# Side-chain swaps in a minibinder against the regulator of nucleoside diphosphate kinase

The target is the regulator of nucleoside diphosphate kinase protein from Alphaproteobacteria.

Target sequence: MCPASRRSRPAIDMTLIERLDTLAGAAIARLPDVAYPLITKLTSARLLAPARLPSDVVTIGSEVLYHDDQGARDRRVTLSWPEDADISRRSVSILTPVGVALLGLSAGDRFQWQTRAGERRSLTVLQVGSEPRPGTTPAAPRPGLS

Starting minibinder, 90 residues: QSLEERRRRIERRFKKLRREFKAFRIVKAATMQYFEESGSPESRRLYREVEEIFEEYQEEFRKRFLKLEKKMEEIRREEERARRRRRRAQ

Computed backbone of the complex, before any changes:
Amino acid sequence: MCPASRRSRPAIDMTLIERLDTLAGAAIARLPDVAYPLITKLTSARLLAPARLPSDVVTIGSEVLYHDDQGARDRRVTLSWPEDADISRRSVSILTPVGVALLGLSAGDRFQWQTRAGERRSLTVLQVGSEPRPGTTPAAPRPGLS
Amino acid sequence: QSLEERRRRIERRFKKLRREFKAFRIVKAATMQYFEESGSPESRRLYREVEEIFEEYQEEFRKRFLKLEKKMEEIRREEERARRRRRRAQ
């Protein structure tokens, strides 16, 4: 569970690998700063059958709560294919820096990357999947003051 | 060598490596499925041993991909600097 571990590897649903690789390859010319890291992540990942993929691993379609070091705030997004991305529905494309960062992480994992301007960015996955009580208040990410 | 020639050469190497990794994934999936379908205690032990071998091969792919990614990033930075110089000269 420790994201600082050198042994921690992303886990990816093996049924998605062909589509992810094809997508990344097609994006190399237009979005190299996203495509190359995505391909590298695919080569680093544990490739698991869907039945073996832990429920707290981010995959396409996952709703993810993560902490964004930039701005020091929590964000809730759904990771999606590029054609399904919609900012108004908090749907983030896999072909974005955040999308690539999230793919394959587990709850508790942190991911760091560097923007083209040299700025270090980091995110930490807090939760994968929706809360079991979907009718509860949207303020659930505020667990209360210390 | 010009930046364009270097970029094309690295892009070709990257594309070749991606094809090799695809072949690797296919062989791994078929092999691991064979051992998994057995379900015996002996097959589970062999499954793990074979998986470790595949993981060593995958680590080699990861290192090669990272090296090519770094080279591509260096080329892109040099190309960006060249573009900025041309714009200022106009």

All structures here are computer models, and all effects on binding are predicted from them rather than measured.

## Round 1: Arg19→Lys

Arg19→Lys, in the binder's first helix, ranks about level with the starting design. Neither side chain holds a lasting contact with the target, and the positive charge is conserved. Binder Gln58 loses its packing against target Thr43 at no evident cost. The starting sequence remains the working design.

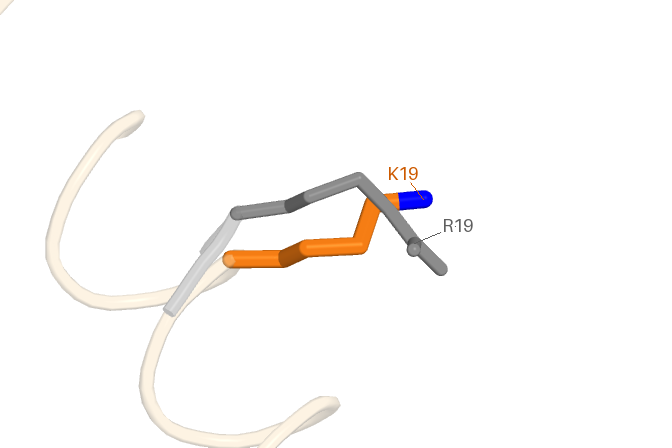
Arg19→Lys, with the old side chain in gray and the new in orange; target residues, otherwise blue, are too distant to appear. Here and below, any dashes link polar atoms that lie close in one sampled model; some don't hold up in repeat predictions, and the text doesn't count them.

## Round 2: Glu51→Lys

In the second helix, Glu51→Lys leaves predicted binding essentially unchanged. Neither residue engages the target steadily, which probably explains why even a charge reversal is tolerated. The swap is not kept.

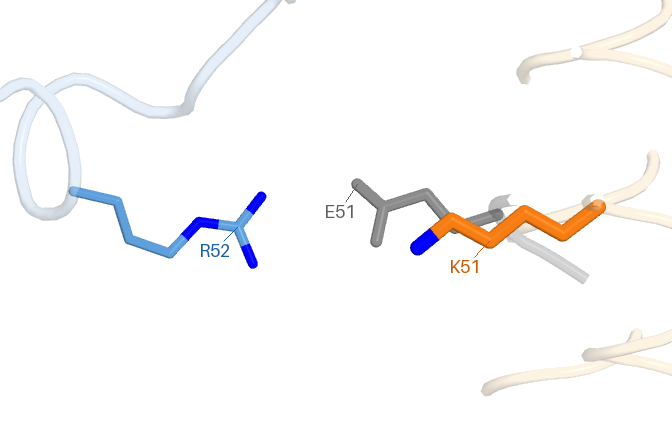
Glu51→Lys, shown with target Arg52.

## Round 3: Leu66→Phe/Glu69→Lys

The second-helix pair Leu66→Phe/Glu69→Lys makes little difference to the ranking. Binder Leu66 rests against target Thr40, while binder Glu69 hydrogen-bonds to that threonine and lies against target Tyr36 and Pro37. After the swaps, only a glancing contact between the lysine and Thr40 remains, suggesting that the original contacts bring little net benefit. The working design is unchanged.

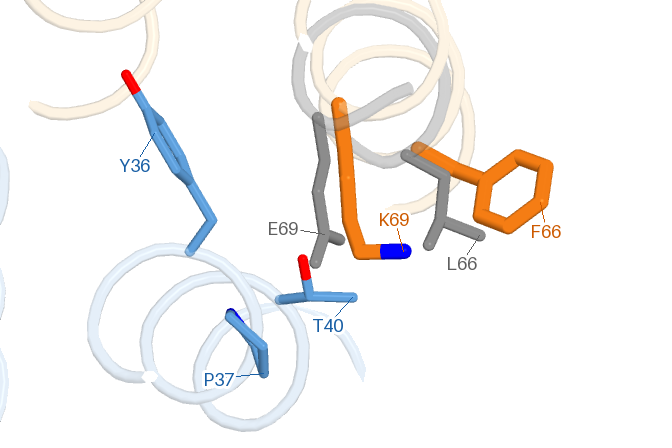
Leu66→Phe/Glu69→Lys, with target Tyr36, Pro37 and Thr40.

## Round 4: Arg25→Met

Arg25→Met, in the first helix, is predicted neither to strengthen nor to weaken binding appreciably. Methionine preserves the arginine's nonpolar contact with target Ile17 and Leu47 but cannot form its salt bridge to target Glu18. The binder also shifts, bringing its Tyr47 against target Arg52 and parting its Arg76 from target Pro32 and Asp33. Either the bridge is dispensable or the new position compensates. The swap is set aside.

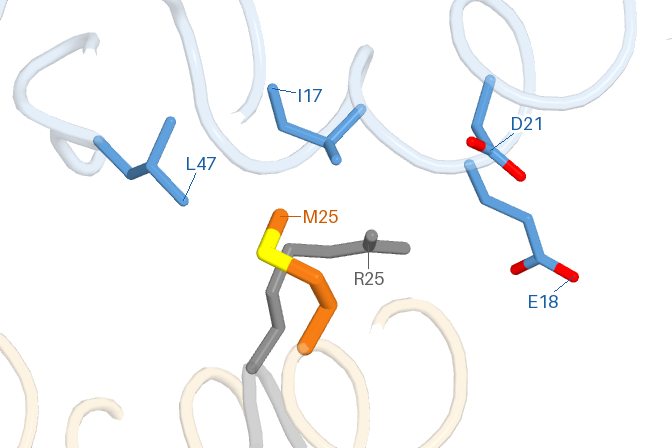
Arg25→Met, with target Ile17, Glu18, Asp21 and Leu47.

## Round 5: Leu66→His

With Leu66→His, the design ranks much as before. The more polar histidine gives up leucine's contact with target Thr40, as phenylalanine does in round 3, so that contact appears to matter little. Leucine stays.

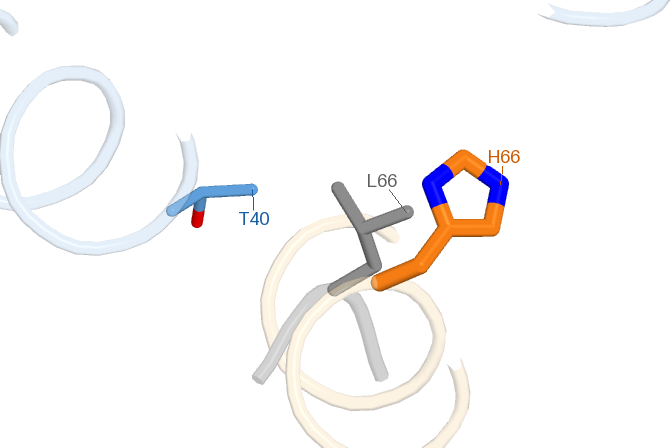
Leu66→His, shown with target Thr40.

## Round 6: Lys22→Met/Glu55→Arg

Lys22→Met/Glu55→Arg, one swap in each helix, is predicted to weaken binding. It removes the salt bridges from binder Lys22 to target Glu18 and from binder Glu55 to target Arg9. The methionine settles against target Ile17, Leu42 and Thr43, but the new arginine finds no stable partner, and the repositioned binder loses the hold of its Arg25 on target Ile17 and Glu18. Added nonpolar contact seems not to repay the lost charge pairing, although neither swap can be blamed alone. Both are dropped.

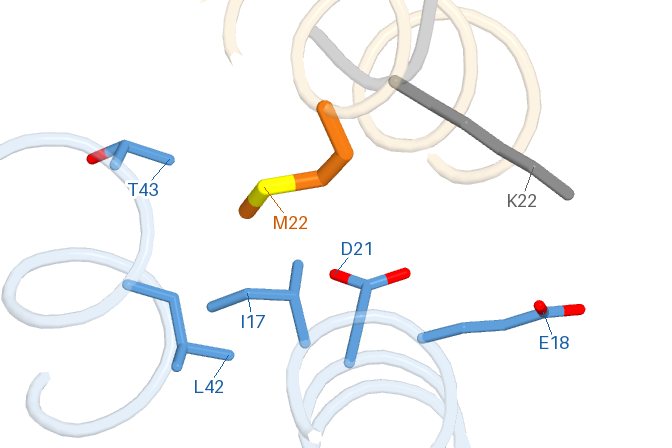
Lys22→Met, with target Ile17, Glu18, Asp21, Leu42 and Thr43.

## Round 7: Ile26→Leu/Tyr57→Ser

Ile26→Leu/Tyr57→Ser, again one swap in each helix, ranks better. Neither position contacts the target consistently, before or after. Elsewhere, binder Lys22 switches its salt bridge from target Glu18 to Asp21, and binder Gln58 loses packing against target Thr43. These contacts do not explain the gain, and the share of each swap is unknown. Both enter the working design.

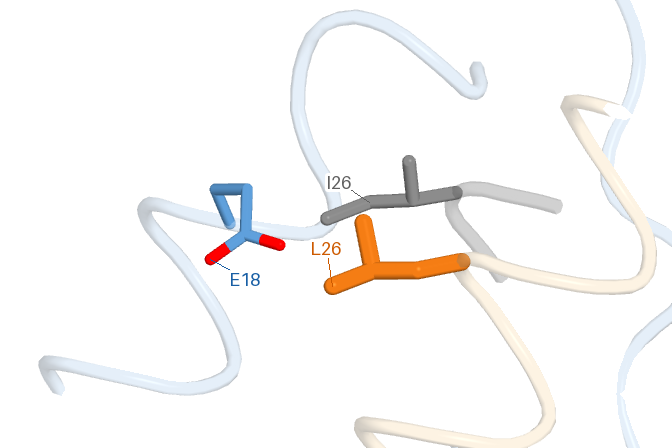
Ile26→Leu, shown with target Glu18.

## Round 8: Glu59→Leu/Leu66→Phe

The predicted stability of the complex hardly moves with Glu59→Leu/Leu66→Phe, both in the second helix. Position 59 has no steady partner in either form, and phenylalanine at 66 only grazes target Thr40, as leucine now does. The added hydrophobic surface apparently finds little to cover, and the pair is not adopted.

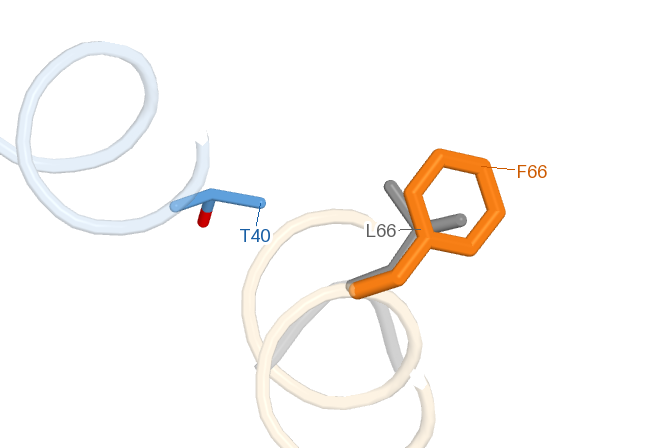
Leu66→Phe, shown with target Thr40.

## Round 9: Glu69→Ile

Glu69→Ile, in the second helix, is predicted to strengthen binding. Isoleucine gives up the glutamate's hydrogen bond to target Thr40 and its contact with Pro37, but stays against target Tyr36. A hydrocarbon side chain plausibly suits this aromatic ring better than a carboxylate, which is costly to withdraw from water.

Among other adjustments, binder Phe14 gains contact with target Ile28, binder Lys22 returns from target Asp21 to Glu18, and binder Lys28 approaches the like-charged target Arg9. Ile69 joins Leu26 and Ser57 in the working design.

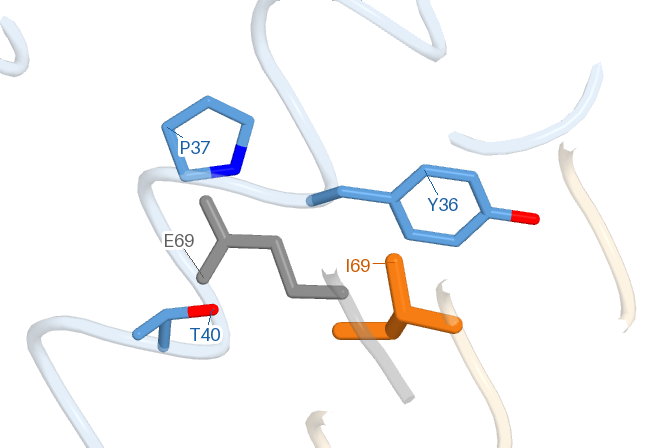
Glu69→Ile, with target Tyr36, Pro37 and Thr40.

## Round 10: Lys15→His/Lys22→Thr

The first-helix pair Lys15→His/Lys22→Thr is predicted to destabilize the complex severely. The histidine merely brushes target Gly25. The threonine touches target Glu18 and hydrogen-bonds to Asp21, but cannot replace the lysine's salt bridge. The binder shifts, its Arg25 also loses the bridge to Glu18, and its Gln58 releases the backbone of target Thr43 and Ala45. This disruption across both helices may account for the size of the loss. Neither swap is kept.

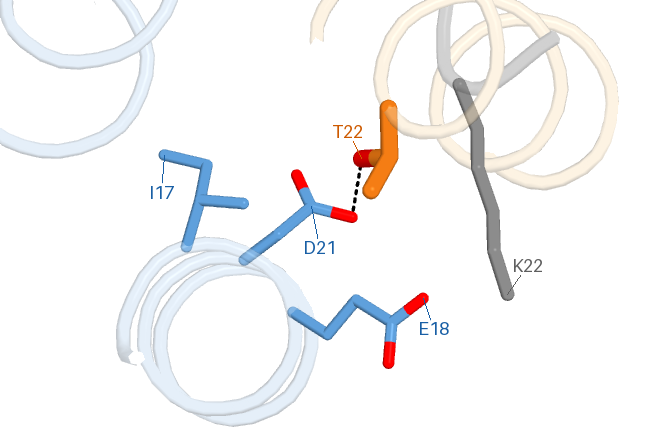
Lys22→Thr, with target Ile17, Glu18 and Asp21.

## Round 11: Ile69→Val

Ile69→Val ranks worse than the working design. Both residues lie against target Tyr36, so no change of partner explains the result. Valine is one carbon smaller and may cover the ring less fully. Isoleucine is retained.

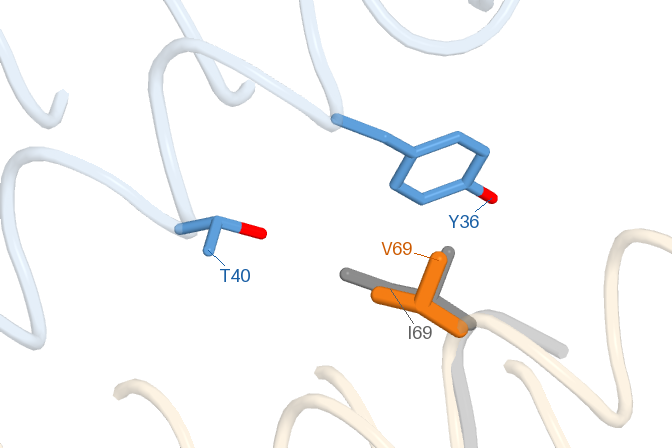
Ile69→Val, with target Tyr36 and Thr40.

## Round 12: Ile10→Leu/Glu59→Asp

Ile10→Leu/Glu59→Asp, a conservative swap in each helix, has no clear effect on predicted binding. Neither site engages the target steadily in either form. Binder Phe21 gains contact with target Leu42, and binder Lys28 moves away from target Arg9, without evident benefit. The working design stands.

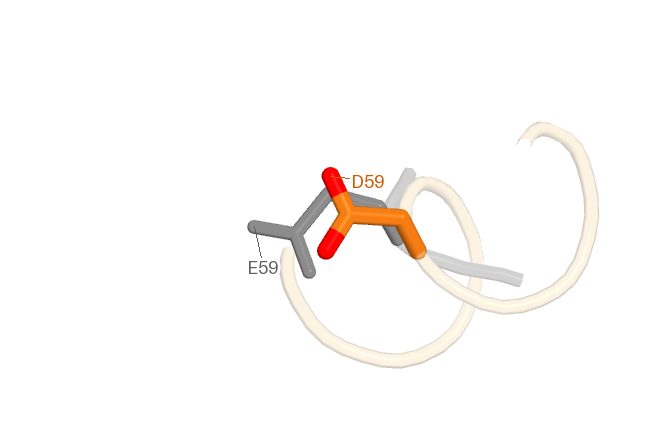
Glu59→Asp, with no target residue near enough to be shown.

## Round 13: Leu26→Val

The ranking is about the same after Leu26→Val in the first helix. Leucine only skims target Glu18, and the shorter valine loses even that contact, which therefore seems unimportant. Leu26 is carried forward.

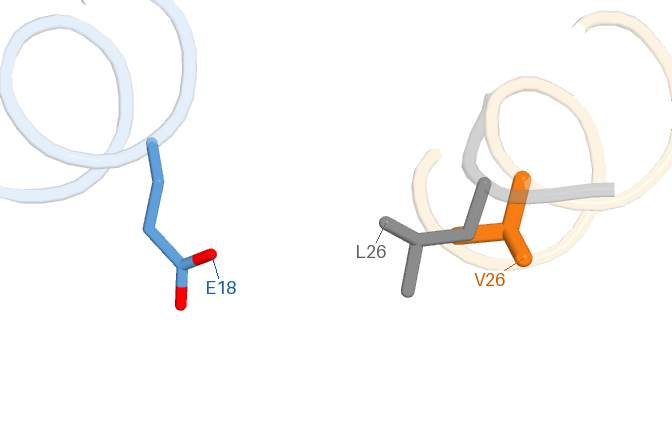
Leu26→Val, shown with target Glu18.

## Round 14: Arg18→Asn/Phe65→Asn

Arg18→Asn/Phe65→Asn is predicted to diminish binding sharply. From the first helix, binder Arg18 grips target Asp21 through a salt bridge and a hydrogen bond to its backbone. From the second, binder Phe65 covers target Ile39 and Thr43. Asparagine offers neither the arginine's reach and charge nor the phenylalanine's broad nonpolar face, and makes only faint contact at either site. Binder Lys22 and Arg25 also lose their bridges to target Glu18. Either swap or both could be responsible, and the pair is discarded.

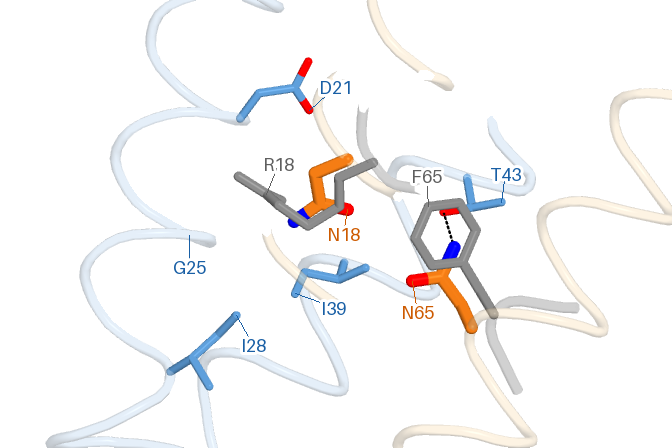
Arg18→Asn/Phe65→Asn, with target Asp21, Gly25, Ile28, Ile39 and Thr43.

## Round 15: Gln58→Tyr

Gln58→Tyr, in the second helix, ranks far worse. The glutamine hydrogen-bonds to the backbone of target Thr43 and Ala45, where a helix gives way to a loop. Tyrosine instead leans on target Leu47, and binder Arg62 loses contact with Thr43. Helix ends expose backbone groups that an amide can satisfy, and a bulky, rigid phenol probably cannot reproduce that geometry. Here the large penalty traces to a single swap, and Gln58 stays.

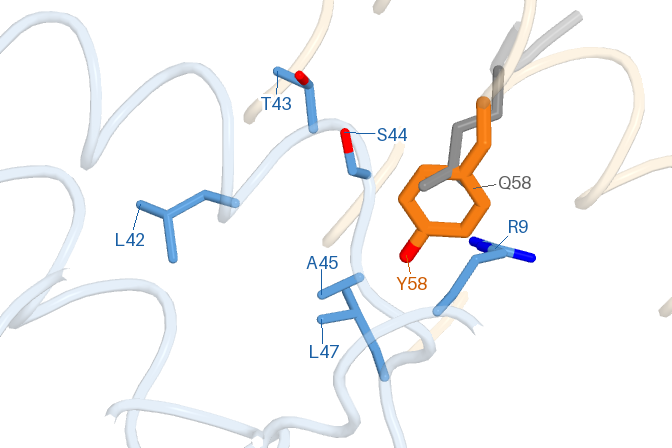
Gln58→Tyr, with target Arg9, Leu42, Thr43, Ser44, Ala45 and Leu47.

## Round 16: Arg25→Gln/Glu55→Asn

Together, Arg25→Gln/Glu55→Asn are predicted to weaken binding greatly. The glutamine keeps contact with target Ile17 but loses Leu47 and the salt bridge to Glu18, while the asparagine loses the bridge to target Arg9. Binder Lys22 lets go of Glu18 as well. Since methionine is tolerated at position 25 in round 4, loss of that charge alone is an unlikely explanation. Reduced nonpolar contact and the other broken bridges may contribute. Both swaps are rejected.

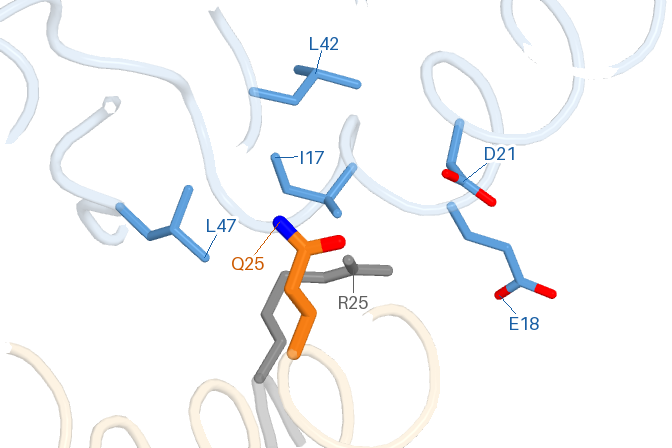
Arg25→Gln, with target Ile17, Glu18, Asp21, Leu42 and Leu47.

## Round 17: Phe14→Ser/Lys22→Ala

Phe14→Ser/Lys22→Ala, in the first helix, is predicted to destabilize the complex markedly. The phenylalanine spans target Ile28 and Ile39, whereas serine scarcely reaches Ile28, and alanine cannot pair with target Glu18. Binder Arg18 also loses its grip on target Asp21, and binder Arg25 turns from Glu18 to Asp21 and the backbone of target Leu42. Lost hydrophobic cover and rearranged charges are both plausible causes, which this pair cannot separate. Neither swap is carried forward.

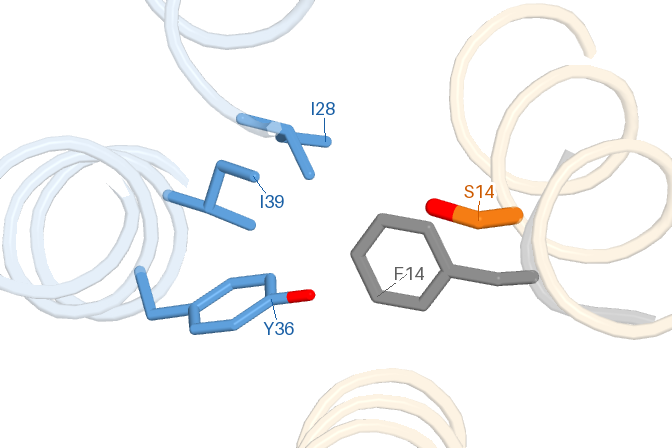
Phe14→Ser, with target Ile28, Tyr36 and Ile39.

## Round 18: Ala29→Trp/Ile69→Tyr

Ala29→Trp/Ile69→Tyr, which adds an aromatic residue to each helix, ranks worse. Where alanine only brushes target Met14, tryptophan spreads over target Met14, Leu47, Leu48 and Ala49. The new tyrosine still meets target Tyr36, but binder Met72 no longer does, and binder Arg25 loses its bridge to target Glu18. The larger rings may displace useful neighbors, though their separate effects are unknown. The pair is not kept.

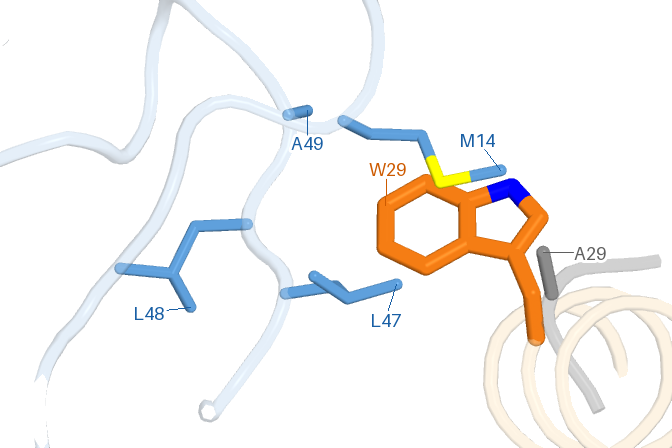
Ala29→Trp, with target Met14, Leu47, Leu48 and Ala49.

## The resulting design and what the target favors

The best design is the working design from round 9. It carries Ile26→Leu/Tyr57→Ser/Glu69→Ile, ranks far better than the start, and has a confidently predicted interface.

Final sequence: QSLEERRRRIERRFKKLRREFKAFRLVKAATMQYFEESGSPESRRLYREVEEIFEESQEEFRKRFLKLIKKMEEIRREEERARRRRRRAQ

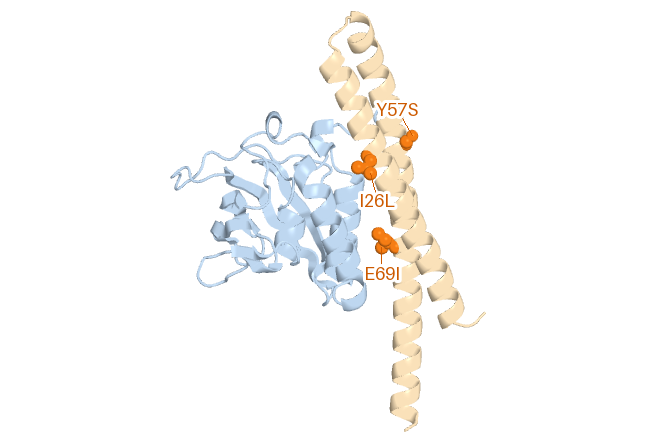
The whole final complex, with the target in pale blue, the binder in pale orange and the side chains changed by Ile26→Leu/Tyr57→Ser/Glu69→Ile as orange spheres.

The clearest preferences come from single swaps in the binder's second helix. The predictions favor glutamine over tyrosine at position 58, where it hydrogen-bonds to the backbone of target Thr43 and Ala45. At position 69, against target Tyr36, they favor isoleucine over glutamate or the smaller valine.

Paired swaps give less certain support for the rest. They favor large nonpolar side chains at binder positions 14 and 65, where phenylalanines cover target Ile28, Ile39 and Thr43. They also favor complementary charges: binder Arg18 with target Asp21, binder Lys22 with target Glu18, and binder Glu55 with target Arg9. Every design that replaces Lys22 or Glu55 ranks worse, though always with a second swap present. Binder position 25 appears to need a long side chain that reaches target Ile17 and Leu47, as both arginine and methionine do.

Binder positions 10, 19, 51, 59 and 66 tolerate the swaps tried but gain nothing from them, while Leu26 and Ser57 arrive together with a gain that the contacts leave unexplained. The predictions argue against shrinking the binder's Phe14 and Phe65 to small polar residues, dismantling its charge network, or trading well-placed polar contacts for extra hydrophobic bulk.